# A nanobody against a DUF86 domain-containing protein

An aspartate stands out from one helix of the target, with hydrophobic residues on either side, and the starting nanobody meets it with both a serine and an arginine. The target is a DUF86 domain-containing protein from a Chloroflexota bacterium. All structures and binding effects here are inferred by computation rather than observed.

Target sequence: MTRKRVYTDYLQDIAHYAEKAEQFVAGLDFEHFAANEEKTLAVTHALQIIGEAASHLPASLKQRYPDVSWVDIVGMRNLIVHGYYLVDLEVVWKTVQIDLPPLREVVAKMQRDLEQSDTDA

Starting nanobody: QVQLQESGGGLVQPGGSLRLSCAASGREFEYFSMGWFRQAPGKGREFVASISYDGSITDYTDSVKGRFTISRDNAKNTMYLQMNNLKPEDTATYYCARRDLLFKGGTEERYDHWGQGTQVTVSS

Here is the predicted structure of the unmutated complex.
Amino acid sequence: MTRKRVYTDYLQDIAHYAEKAEQFVAGLDFEHFAANEEKTLAVTHALQIIGEAASHLPASLKQRYPDVSWVDIVGMRNLIVHGYYLVDLEVVWKTVQIDLPPLREVVAKMQRDLEQSDTDA
Amino acid sequence: QVQLQESGGGLVQPGGSLRLSCAASGREFEYFSMGWFRQAPGKGREFVASISYDGSITDYTDSVKGRFTISRDNAKNTMYLQMNNLKPEDTATYYCARRDLLFKGGTEERYDHWGQGTQVTVSS
């Protein structure tokens, strides 16, 4: 089954850009983050990539990890792409601080699970 | 900046029905999941129902399953809670809230914006 190998790239993108977003805000509080346009643009771009990559994952895969709201991740990307003037930096900040760390843990588990089921394929 | 306003509460007899509405200001409503919570006197807020941004996924606390239906109309920036077969234990102030976090949860910490509340009283 070669579809699992294609989806590893999307999982790698999610993991990589979640880590990058956390790095971009490291050591900041919200006020300093919101005042720094370079940081806010970089973080929103990272979140857009995460949402885009998540949109390529099949529903059957996502259903095995129901603690993540995959629909909201795609909704976040849609806001950034189509409603960028409505982007709420406080929501962006909370997403990075609260949601990305557990998302990285779930993605790491997804990667391990795909490697296990893809053994000798 | 988002403001949420509930309406539709009132006094109803057991077995009756009410439909709550939650009107949202702003244009970003269609990108966020929403929820209903309730709070009886002397108790904490309790999760009632949630709906994903596109309406495709709903969730309910066990005590209201089969009796309550959450829905949304993104064109009107409005979420609804249809409450049927109401019971005295449904008496509470009902709050709508916007979820701004990526993980599902029935806890109020997952919601960043709250309405003022509308009173629902179920009494004979």

Numbering is sequential along each chain and follows no antibody scheme. Each trial mutates the running best, initially the starting nanobody.

## CDR3 and the surface around target Asp99

Trial 1 puts lysine in place of binder Phe103. Following this mutation, the binder is predicted to bind less tightly. The phenylalanine rests against target Asp67, Val68, Asp99, Pro102 and Leu103, while the lysine variant cannot be placed reliably. Despite the nearby acids, this patch seems to favor a hydrophobic ring over a positive charge.

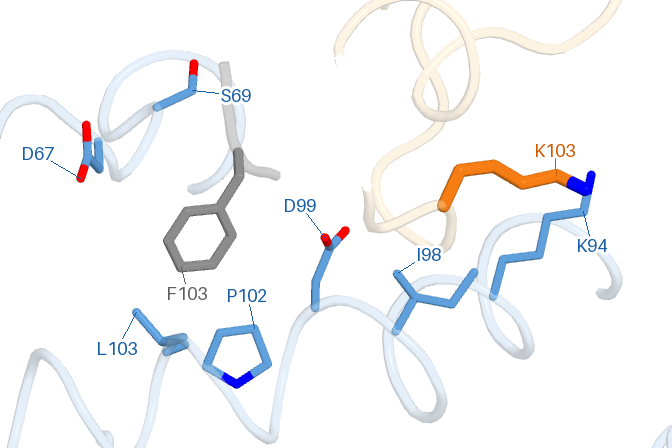
Lysine (orange) in place of Phe103 (gray), overlaid on the earlier pose, with target residues including Asp67, Asp99, Pro102 and Leu103 in blue. Here and below, any dashes link polar atoms that lie close in one sampled model; only those that persist from model to model count as bonds in the text.

Trial 2 gives the binder leucine in place of Asp100 and phenylalanine in place of Leu102. With these, it is expected to bind better, and both are carried forward. Position 100 loses its salt bridge to target Lys94 but still touches Val91. Phe102 keeps the old leucine's contacts, adds target Met76 and Leu103, and forms a backbone hydrogen bond with Ser69. Fuller packing may outweigh the lost charge pair, though neither mutation can be credited alone.

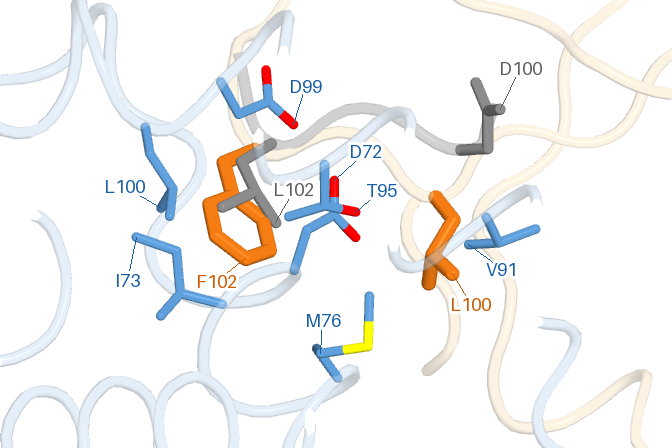
Phenylalanine in place of Leu102 and leucine in place of Asp100, near target Ile73, Met76, Val91 and Asp99.

In trial 3, grafting tryptophan in place of Phe102 onto the running best improves its predicted grip, and the mutation stays. The larger ring retains the same partners and also reaches the target's Leu100, suggesting that it fills more of a hydrophobic hollow. Elsewhere, binder Ser52 comes against target Val71.

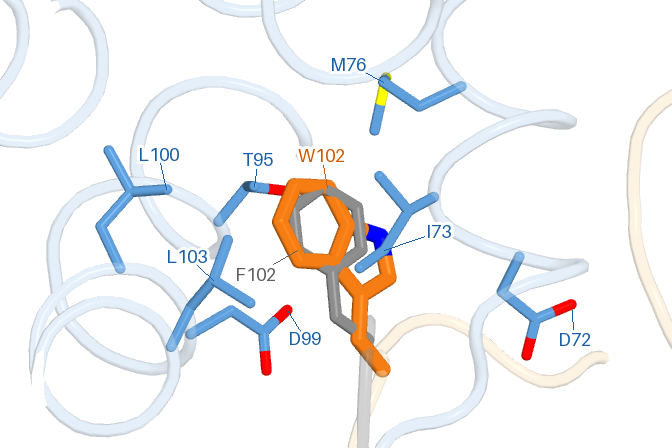
Tryptophan in place of Phe102, among target Ile73, Met76, Leu100 and Leu103.

## CDR1 and CDR2, from target Val71 to Leu86

Trial 4 puts serine in place of binder Glu28. Following this mutation, modelled binding is weaker. Glutamate lies against target Leu86, whereas serine only grazes Leu79. Even a charged side chain can pack through its carbon stem, and serine is probably too short to do so here.

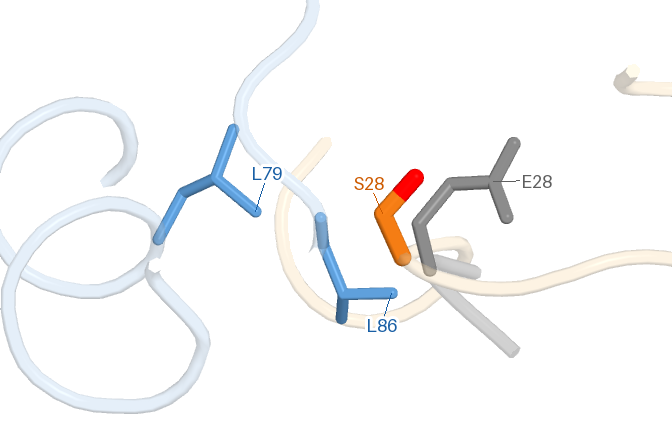
Serine in place of Glu28, beside target Leu79 and Leu86.

If the binder is given glutamine in place of Tyr31, as in trial 5, it is predicted to bind far worse. In the running best, tyrosine covers target Asn78, Leu79 and His82. The variant has no dependable pose, so we can only infer that a flexible amide replaces this broad ring poorly.

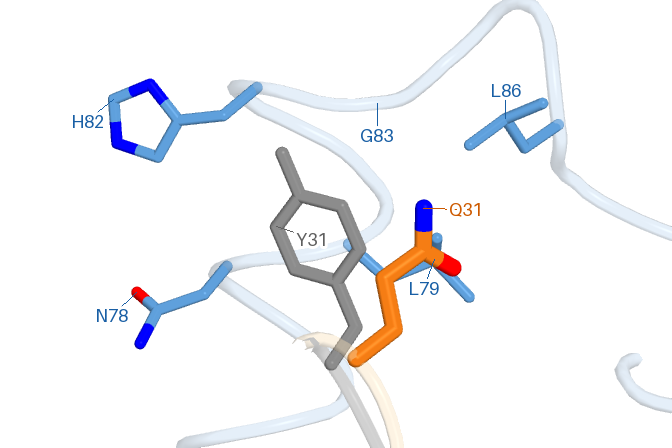
Glutamine in place of Tyr31, overlaid on the earlier pose near target Asn78, Leu79 and His82.

Trial 6 puts alanine in place of Ser33 and asparagine in place of Ser52. Grafting these onto the running best greatly loosens its predicted grip. Before the change, Ser33 hydrogen-bonds to target Asp72 and Ser52 touches target Val71; afterward, the binder's position is uncertain. Alanine lacks the bonding hydroxyl and asparagine may crowd its neighbors, so either could be responsible.

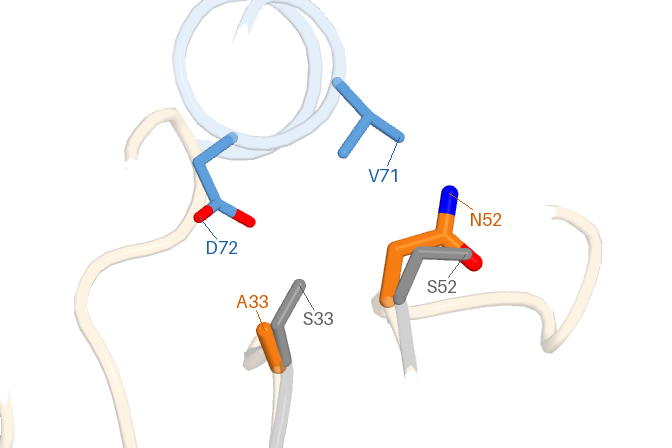
Asparagine in place of Ser52 and alanine in place of Ser33, overlaid on the earlier pose beside target Val71 and Asp72.

## CDR3 along target Val91 to Val106

Trial 7 puts phenylalanine in place of binder Leu101. Following this mutation, the binder is expected to bind more tightly, and it becomes the running best. Leucine touches target Ile98 and Asp99, and phenylalanine only Ile98, so the contacts do not explain the gain.

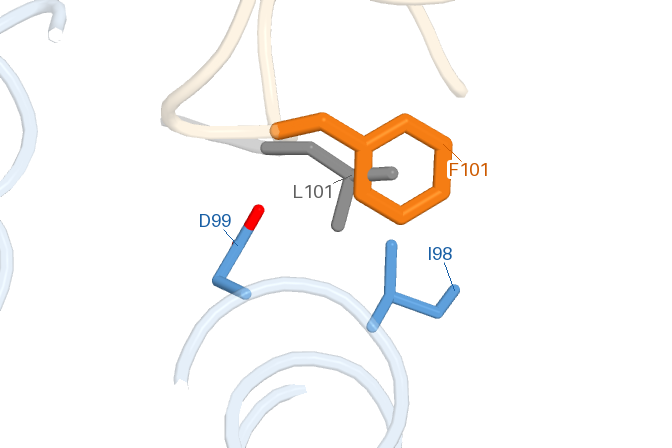
Phenylalanine in place of Leu101, beside target Ile98 and Asp99.

In trial 8, if the binder is given phenylalanine in place of Trp102 and tyrosine in place of Asp112, it is predicted to bind better. Both are kept. The aspartate has no stable partner, while tyrosine lies against target Val91 and Lys94. Phe102 retains the tryptophan's contacts except target Asp72.

The wider interface shifts too. Binder Tyr53 trades a hydrogen bond to target Asn78 for a backbone one to Asp72, and binder Arg99 gains one to target Ser69. Binder Leu100 takes over from Phe101 against target Ile98, and binder Ser52 leaves target Val71. The new tyrosine packing plausibly helps, but a paired change cannot show that phenylalanine beats tryptophan at 102.

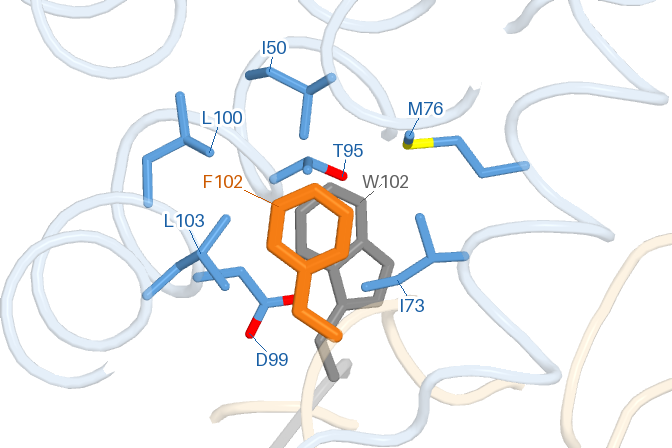
Phenylalanine in place of Trp102, among target Ile73, Met76, Thr95, Leu100 and Leu103.

Trial 9 puts methionine in place of both Phe101 and Phe103. Grafting these onto the running best sharply loosens its modelled grip. Phe101 by now contacts target Asp72, Met76 and Val91, with a backbone hydrogen bond to Asp99; methionine keeps only Met76. Binder Met103 loses target Val106 but gains a backbone bond to Asp99, and binder Lys104 picks up target Val68. Hydrophobicity alone seems insufficient, and ring shape may matter at one or both positions.

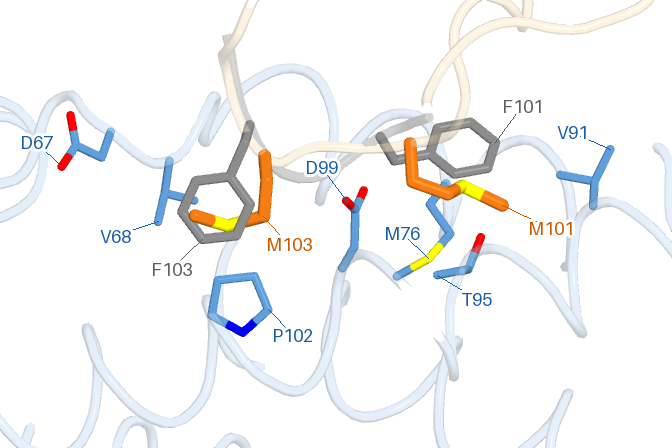
Methionine in place of Phe101 and Phe103, near target Val68, Met76, Val91 and Pro102.

Trial 10 puts leucine in place of binder Phe101 and serine in place of Tyr112. Following these mutations, predicted binding is much weaker. Leucine sits against target Ile98 and Asp99, away from Asp72, Met76 and Val91, and serine makes no lasting contact. A new salt bridge from binder Arg98 to target Asp88 comes with losses elsewhere, including the backbone bond from binder Tyr53 to target Asp72. Trial 7 suggests that the leucine bears part of the cost.

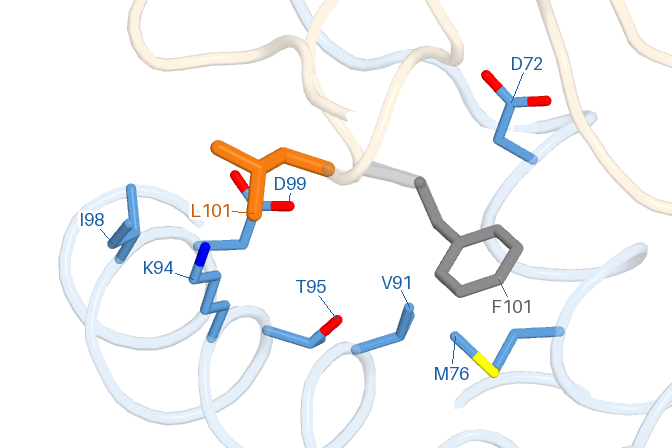
Leucine in place of Phe101, with target Met76, Val91, Ile98 and Asp99.

## Polar contacts and the edges of the site

If the binder is given lysine in place of Ser33 and arginine in place of Phe103, as in trial 11, it is expected to bind far worse. Ser33 bonds to target Asp72, and Phe103 covers the patch around target Pro102; no trustworthy pose emerges for their replacements. Lysine may be too long for the serine's space, and arginine may suit the patch poorly, like the lysine of trial 1.

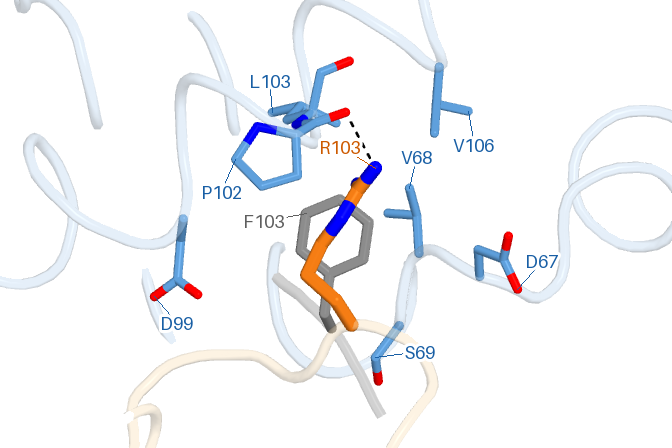
Arginine in place of Phe103, overlaid on the earlier pose near target Asp67, Val68, Pro102 and Val106.

In trial 12, grafting serine in place of Arg27 onto the running best leaves its predicted grip about unchanged, and arginine stays. Arginine leans on target Leu86, which serine merely brushes. This contact appears to contribute little.

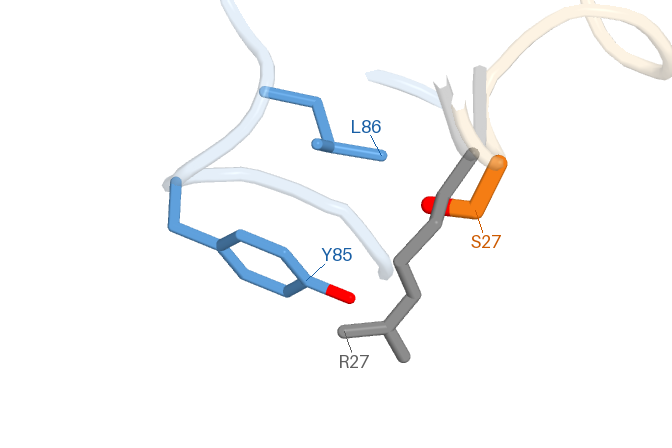
Serine in place of Arg27, beside target Tyr85 and Leu86.

Trial 13 puts tyrosine in place of binder Arg27 and lysine in place of Arg99. Following these mutations, the binder is predicted to bind less tightly. Tyrosine loses the contact with target Leu86. Lysine preserves the salt bridge to target Asp72 but not the hydrogen bond to Ser69. Among other shifts, binder Tyr53 loses its backbone bond to target Asp72. Since position 27 tolerates serine, the lysine is the likelier cause, though it is not tested alone.

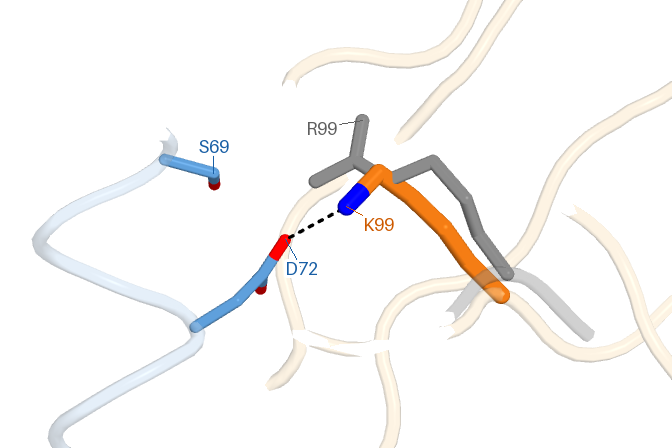
Lysine in place of Arg99, beside target Ser69 and Asp72.

Trial 14 gives the binder arginine in place of Lys104 and serine in place of Tyr112. With these, it is expected to bind worse. Arginine keeps the contacts with target Asp67 and Ser69 but loses the hydrogen bond to the Pro66 backbone. Serine scarcely reaches target Val91 and Lys94, and binder Tyr53 and Arg99 also lose hydrogen bonds. Either mutation may contribute.

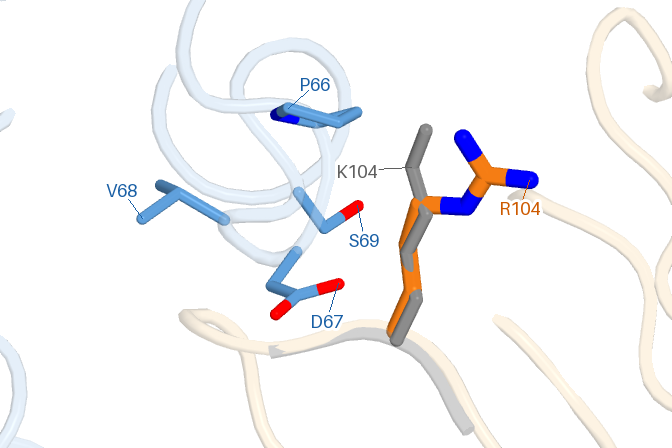
Arginine in place of Lys104, beside target Pro66, Asp67, Val68 and Ser69.

In trial 15, grafting histidine in place of Arg99 onto the running best greatly loosens its computed grip. The salt bridge to target Asp72 dwindles to a faint touch, the bond to Ser69 disappears, and binder Glu109 leaves target Ile98. Shorter and mostly neutral, histidine probably lacks both the reach and the charge.

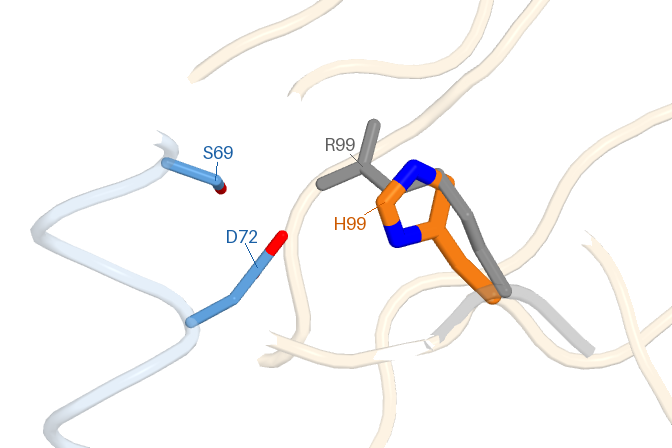
Histidine in place of Arg99, beside target Ser69 and Asp72.

## The whole interface

The best design comes from trial 8 and is predicted to bind far better than the start, with a confidently modelled interface. Its mutations all lie in CDR3: leucine in place of Asp100, phenylalanine in place of both Leu101 and Leu102, and tyrosine in place of Asp112.

Final sequence: QVQLQESGGGLVQPGGSLRLSCAASGREFEYFSMGWFRQAPGKGREFVASISYDGSITDYTDSVKGRFTISRDNAKNTMYLQMNNLKPEDTATYYCARRLFFFKGGTEERYYHWGQGTQVTVSS

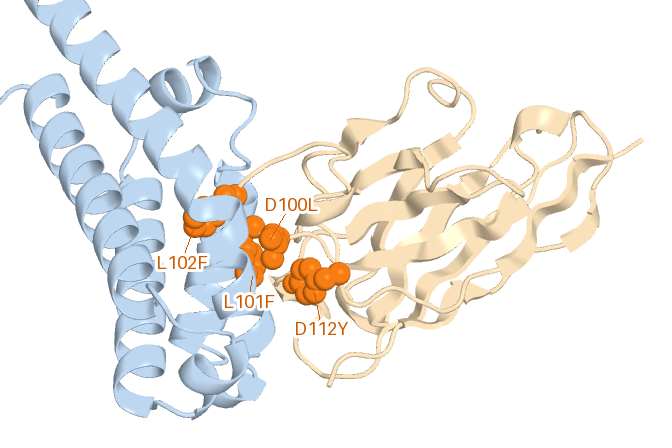
The final complex, with the target pale blue, the binder pale orange and the side chains that differ from the start as orange spheres.

The predictions favor a binder with a hydrophobic, largely aromatic CDR3: phenylalanine at 101 and 103, and phenylalanine or tryptophan at 102. Binder Leu100 and Tyr112 extend this surface, though each is supported only by paired mutations. At target Asp72, the predictions favor arginine at binder position 99 and, less certainly, a small hydroxyl at 33. Toward the edges, they favor keeping the binder's Tyr31, Glu28 and probably Lys104, while position 27 tolerates serine.

They disfavor trading the interface rings for smaller or more flexible side chains, or putting a positive charge at 103 simply because the target has aspartates nearby.